Student: What kind of surface does the binder cover on this target?

Tutor: Mostly the face of a β-sheet and its adjoining loops, where hydrophobic and aromatic side chains lie among threonines and charged residues. The target is an organic solvent tolerance-like N-terminal domain-containing protein from Alphaproteobacteria. Every structure and binding effect here is computed, and none of these binders has been made or tested.

Student: The target sequence is: MKQKILLLCLLSSSLVIAKVPPPLRVTADEMTYNDKTKISVAQGKAVATFSNSDGKQILQADSMTAHHNDDDVNGVDALFAKSTTNVPVLFHSPALTATATTCRYDGKTHNIFCSGCVKVTDLKKKDTITGDTATINIQTKMYRVNSIGDNLSEAILHTGPTAHNP

The starting design, an 86-residue minibinder, is: SAREALRRFVRSVVREAEENPNEDFNEDLDAELLEAEDEEDLVRIYLRLRKGGEFLEAVFVAQILLDLAKDDETASAVLERLRAAQ

Folding the sequences together gives this model.
């Protein structure tokens, strides 16, 4: 069951398309595609690799679902990542890691929005901040961790402040 | 236009997801999304997700609904169903 997402991820093999490579590559144990809704499902050890030119920004989860753009076969409008085990969704970049229960990537804004037991670690400063939600922009590399309702965000700082948007 | 109204509805769903805890229910959403054939199926999935507090999943489905509802007639029908359930 590996053909449908691979076919879509490998559009360069099937179509004459724009020269810009896809911004996102997904691998998993199984991939299935629904052409009626333009949804791909990557099931099992799902890994999404963003941008090939800017180093390794990676999202890992038990499963991922991608919504493809109708008019641009190279476009992914949204990616949803969810873990159904004790292993959380993991975002990893050279600058930070983030873990959460679920994360959603928005292809138009380049934001990754994560929810559920969020922990973000700055890898250079080794600062850690926790909260209910986080937004990470993969282009600007800015991030924000928030609380919901009466919950409080917590930062464990070593040498400097981590920005926190209440 | 109905499509613009549906787009505004989707933005409100995004705000709801950002303002509320996201529930982590054990469900077979992937199978439902792979088997979905039309807007009616996706509306039913959306409403179940929202009722169950799976707001991020609901955003994802709502955005697909917006893309599938390419004309104002379809968007109006989708929006009517979404609002009637609220």
């Amino acid at each position: 069951m590996k053909q449908k997402i691979l076919l879509l991820c490998l559009l360069s093999s099937s179509l004459v398309i724009a020269k810009v490579p896809p911004p996102l590559r997904v691998t998993a144990d199984e991939m299935t595609y629904n052409d009626k809704t333009k949804i791909s499902v990557a099931q099992g050890k799902a890994v999404a690799t963003f941008s090939n030119s800017d180093g390794k920004q990676i999202l890992q989860a038990d499963s991922m679902t991608a919504h493809h753009n109708d008019d641009d076969v190279n476009g992914v409008d949204a990616l949803f990542a969810k873990s159904t085990t004790n292993v959380p969704v993991l975002f990893h970049s050279p600058a930070l890691t983030a873990t959460a229960t679920t994360c959603r990537y928005d292809g138009k804004t380049h934001n990754i929005f994560c929810s559920g037991c969020v922990k973000v670690t700055d890898l250079k400063k080794k600062d850690t901040i926790t909260g209910d939600t986080a937004t990470i922009n993969i282009q600007t590399k800015m991030y924000r961790v928030n609380s919901i309702g009466d919950n409080l965000s917590e930062a464990i700082l070593h040498t400097g402040p981590t920005a926190h948007n209440p | 236009s109905a499509r613009e109204a549906l787009r505004r509805f989707v933005r409100s769903v995004v705000r709801e997801a950002e303002e509320n805890p996201n529930e982590d229910f054990n469900e077979d959403l992937d199978a439902e999304l792979l088997e979905a054939e039309d807007e009616e199926d996706l509306v039913r999935i959306y409403l179940r997700l929202r009722k169950g507090g799976e707001f991020l999943e609901a955003v994802f489905v709502a955005q697909i609904l917006l893309d599938l509802a390419k004309d104002d007639e379809t968007a109006s029908a989708v929006l009517e169903r979404l609002r009637a359930a609220q």

What happens in the first step, L34F?

Tutor: It is expected to reduce affinity sharply. In helix 2 of the binder, L34 rests against target T32 and V41 and makes a backbone hydrogen bond to target N34. With phenylalanine, no reliable binding pose emerges, perhaps because the flat ring fits this spot poorly.

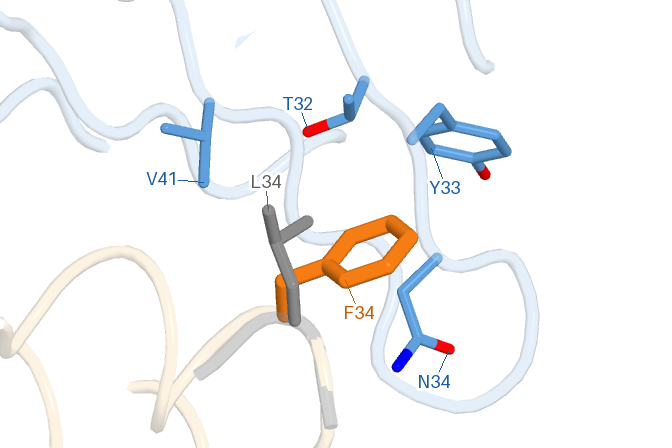
L34F is shown with target T32, Y33, N34 and V41, with the old side chain gray, the new one orange and target residues blue. Each close-up shows one of several predicted models, with close polar atoms joined by dashes; the description keeps to bonds found in a majority of the models.

Student: And V59W, in helix 4?

Tutor: Predicted affinity is about the same. Valine contacts target R104, and tryptophan reaches F113 as well. Binder F25 gains contacts, but others disappear, including the hydrogen bond from binder Q63 to target R104. Gains and losses may cancel, and valine stays.

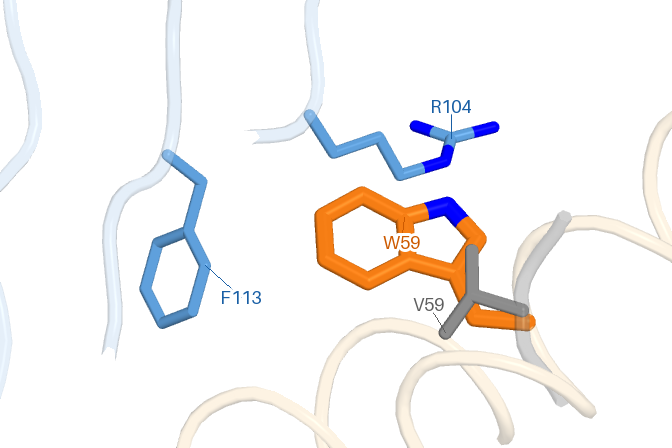
V59W is shown with target R104 and F113.

Student: What does D30E do?

Tutor: The modelled interaction gets stronger. In helix 2, aspartate touches target V41 and hydrogen-bonds to T65. Glutamate keeps the V41 contact, bonds to S63 instead and forms a salt bridge with K82, so its extra reach probably helps. Binder E18 also gains a salt bridge with target R104. D30E enters the parent sequence, the best design so far and the basis for further edits.

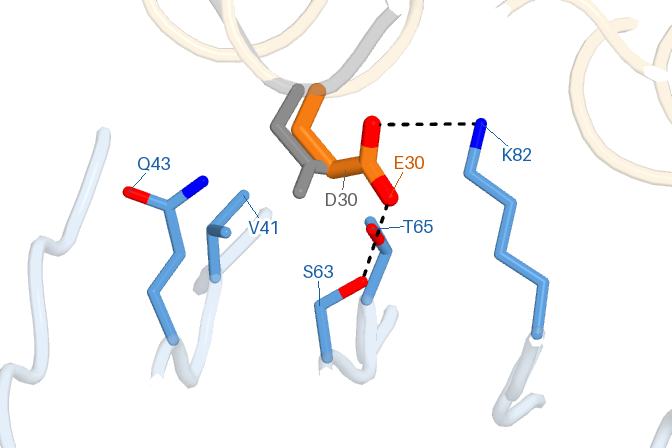
D30E is shown with target V41, Q43, S63, T65 and K82.

Student: How about L68A?

Tutor: This design is predicted to bind more tightly, and the edit is kept. Leucine in helix 4 touches target T37, whereas alanine has no lasting contact. The hydrogen bond from binder D67 to target H67 goes too, so the contacts don't explain the gain.

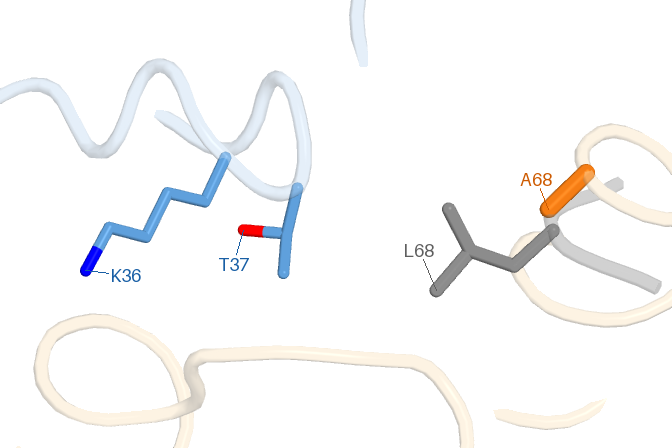
L68A is shown with target K36 and T37.

Student: What comes of E18I+P21F?

Tutor: The modelled interaction gets much weaker, with no dependable pose. Binder E18, in helix 1, pairs with target R104 and leans on F113, while P21 in the following loop meets target I148. Isoleucine cannot form a salt bridge, and replacing proline may loosen the loop, but the effects can't be separated.

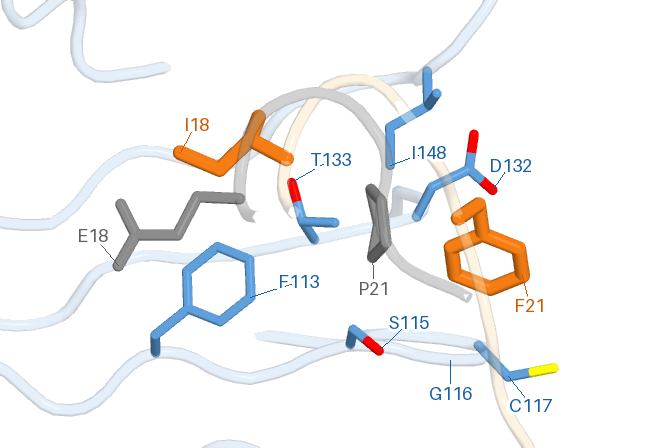
E18I+P21F is shown with target F113, S115, G116, C117, D132, T133 and I148.

Student: And L33T?

Tutor: Much weaker binding is predicted, and the binder's placement becomes uncertain. L33, in helix 2, lies against target I39 and hydrogen-bonds through its backbone to N34. Threonine is shorter, more polar and less suited to a helix, so it may not reproduce leucine's fit.

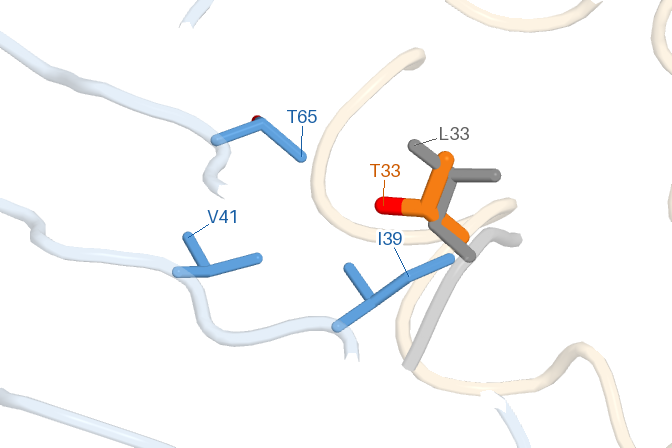
L33T is shown with target I39, V41 and T65.

Student: What about E19Y+E35R?

Tutor: The pair is expected to reduce affinity greatly. In helix 1, E19 only grazes target I148, and tyrosine settles against N146. Position 35, in helix 2, just brushes target N34 with either side chain. New contacts appear near tyrosine, but binder E18 loses its salt bridge with target R104. That may matter, though neither edit can be singled out.

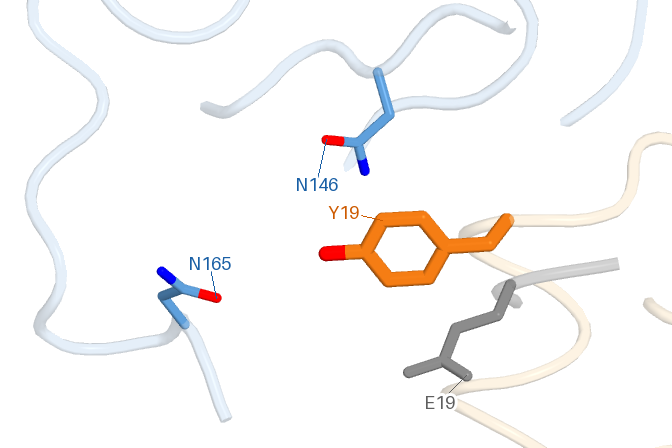
E19Y is shown with target N146 and N165.

Student: Does E57Q change anything?

Tutor: The modelled interaction is essentially unchanged. Both side chains lie against target F80 from helix 4, which suggests the charge is dispensable. Binder N26 loses a backbone hydrogen bond to target K82, at no evident cost. The parent sequence keeps glutamate.

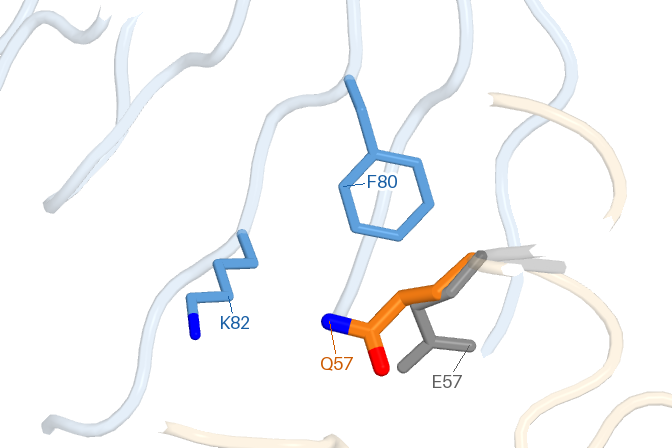
E57Q is shown with target F80 and K82.

Student: How does E37P+L56R fare?

Tutor: It is predicted to bind far more weakly. Binder E37, in a loop, lies along target K36, which proline scarcely reaches. In helix 4, L56 contacts target F113, while arginine turns to T102 and S115, hydrogen-bonding to the latter's backbone. Binder E18 again loses its bridge to target R104. The new polar contacts may not repay the lost packing, but either edit could be responsible.

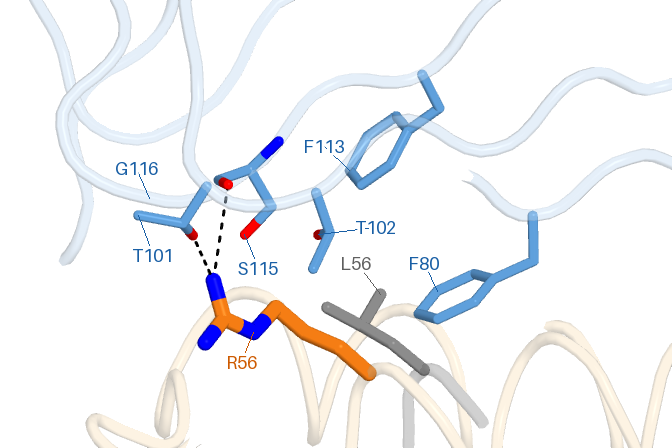
L56R is shown with target F80, T101, T102, F113, S115 and G116.

Student: And F60S?

Tutor: A large loss of affinity is expected, and no trustworthy pose remains. From helix 4, binder F60 spreads across target T65, A66, A78, L79 and F80. Small, polar serine probably leaves that patch uncovered.

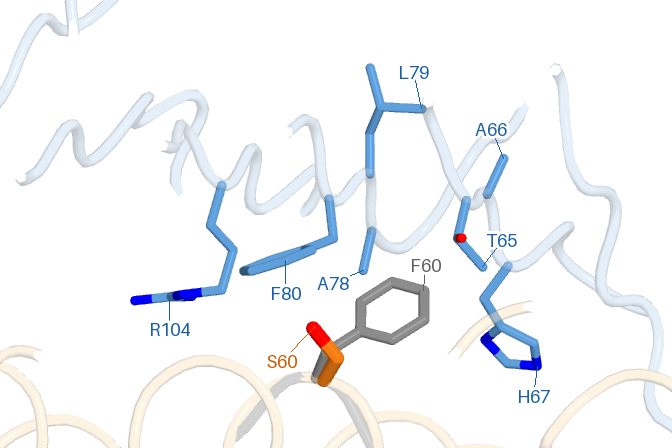
F60S, laid onto the earlier design's pose, is shown with target T65, A66, H67, A78, L79, F80 and R104.

Student: What does V59L do?

Tutor: The modelled interaction weakens greatly. Leucine touches target R104 just as valine does, but the salt bridge between R104 and binder E18 disappears. Leucine's shape may disturb that pairing. Bulk alone is a poor explanation, since tryptophan is tolerated in the starting design.

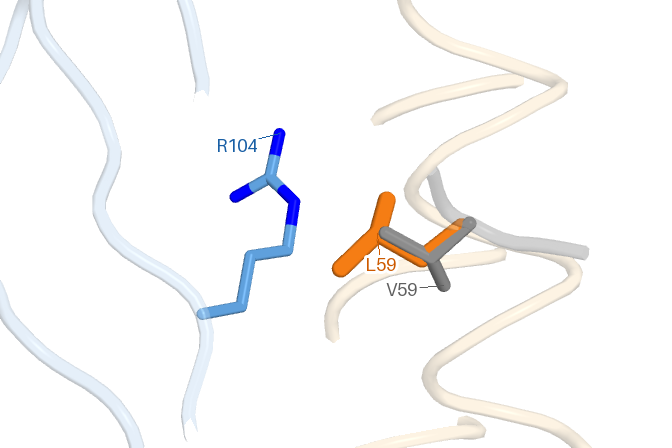
V59L is shown with target R104.

Student: How about L33Y+E35H?

Tutor: Predicted binding is far weaker, and the complex has no reliable arrangement. The pair replaces the leucine against target I39 and a glutamate that hardly meets N34. Position 33 is the likelier cause, but this step can't establish that.

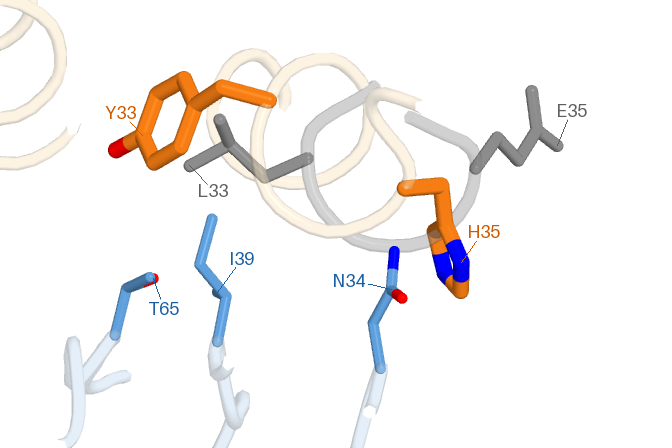
L33Y+E35H, laid onto the earlier design's pose, is shown with target N34, I39 and T65.

Student: And L33Y alone?

Tutor: It too is expected to reduce affinity sharply, again without a dependable pose. Tyrosine therefore suffices for the loss, without E35H. With threonine also disfavored, the site beside target I39 seems to need leucine's size and nonpolar character.

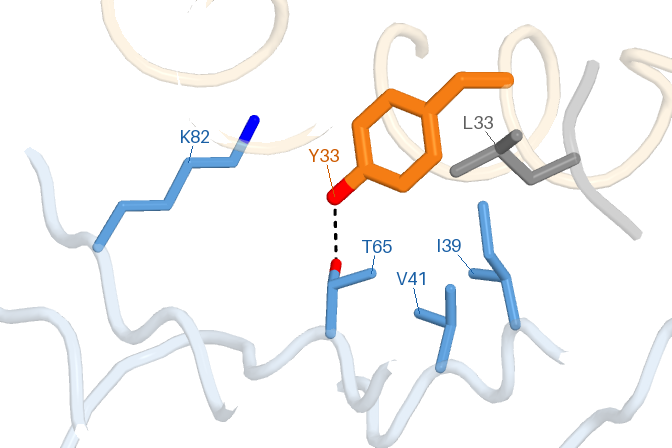
L33Y is shown with target I39, V41, T65 and K82.

Student: What happens with L34A?

Tutor: The binder is predicted to bind much more weakly, and its pose is uncertain. Alanine has the backbone to bond with target N34, but little side chain to offer T32 and V41. Taken with phenylalanine, this suggests a close preference for leucine's shape.

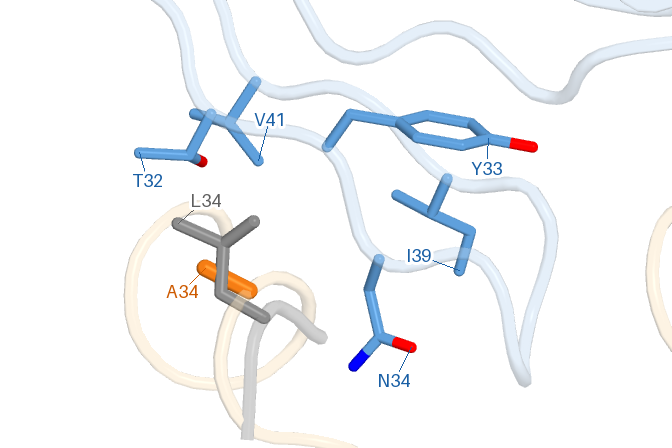
L34A is shown with target T32, Y33, N34, I39 and V41.

Student: And E30P?

Tutor: The modelled interaction gets far weaker. Proline still touches target V41, but loses glutamate's hydrogen bond to S63 and salt bridge with K82. Those losses probably count, and proline may also distort helix 2.

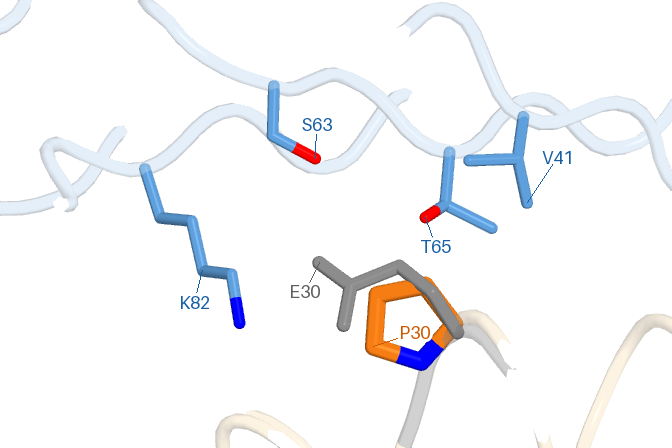
E30P is shown with target V41, S63, T65 and K82.

Student: What about E54F+K70R?

Tutor: Together they are expected to enhance affinity, and both join the parent sequence. Both sit in binder loops. Position 54 has no persistent target contact before or after, and arginine keeps lysine's salt bridge with target D70. The contacts don't account for the gain, and neither edit can take the credit alone.

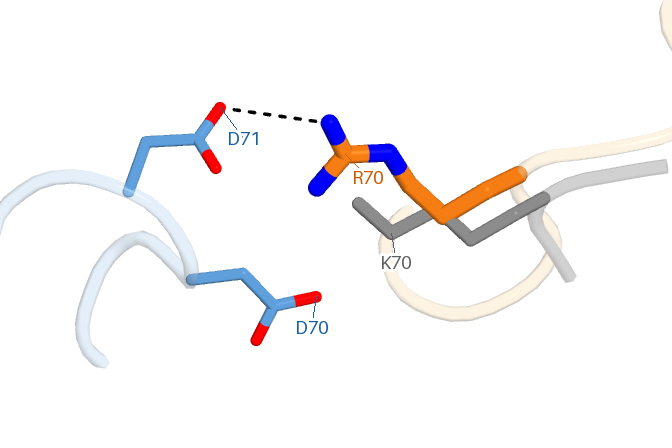
K70R is shown with target D70 and D71.

Student: How does E19L fare?

Tutor: Expected affinity hardly moves. Like glutamate, leucine only skims target I148, so it probably has little to bury, although binder L29 picks up a contact with target F80. The edit is not kept.

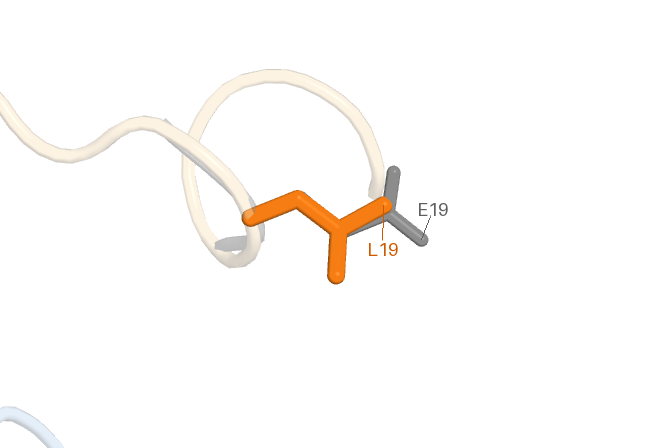
E19L is shown with no target residue close enough to be drawn.

Student: And F60I?

Tutor: It is predicted to bind far more weakly. Isoleucine keeps target F80 and touches R104, but gives up T65, A66, A78 and L79. Binder E37 also loses a salt bridge with target K36. Alongside serine, this suggests the patch needs a broad ring, and that hydrophobicity alone is insufficient.

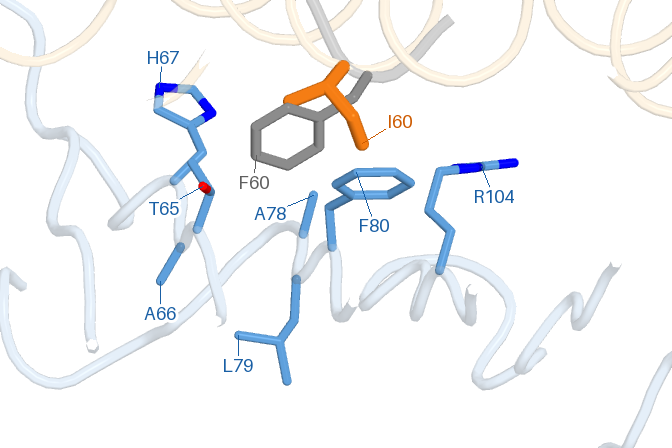
F60I is shown with target T65, A66, H67, A78, L79, F80 and R104.

Student: Which design comes out best overall?

Tutor: The one carrying D30E+E54F+L68A+K70R. It is predicted to bind much more tightly than the starting design, with a confidently modelled interface.

Its sequence is: SAREALRRFVRSVVREAEENPNEDFNEDLEAELLEAEDEEDLVRIYLRLRKGGFFLEAVFVAQILLDAARDDETASAVLERLRAAQ

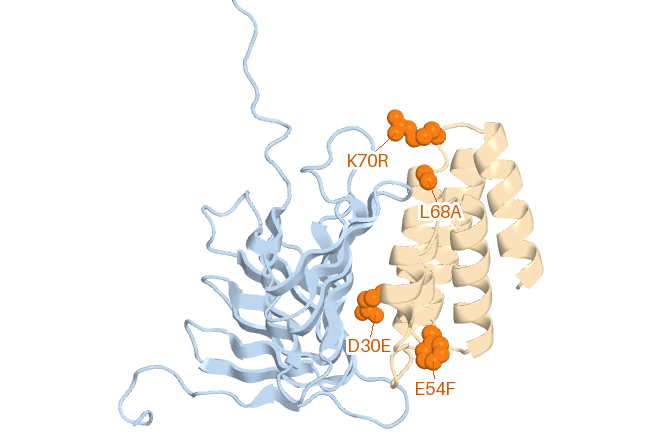
The whole final complex is shown with the target pale blue, the binder pale orange and the side chains that differ from the start as orange spheres.

Student: So what does this target want from a binder?

Tutor: The predictions favor well-fitted hydrophobic anchors: binder F60 over the patch from target T65 to F80, L33 against target I39, and L34 against target T32 and V41. Around them, they favor complementary charges, with binder E30 reaching target K82, E18 paired with target R104, and a positive residue at 70 facing target D70. Valine suits position 59, and alanine is preferred to leucine at 68. Positions 19 and 57 allow some freedom, while the support for F54 and R70 applies only to the pair.

They argue against shrinking the anchors, putting aromatic rings at 33 or 34, proline at 30 or leucine at 59. Edits that break the bridge from binder E18 to target R104 also fare poorly, even when they add contacts elsewhere.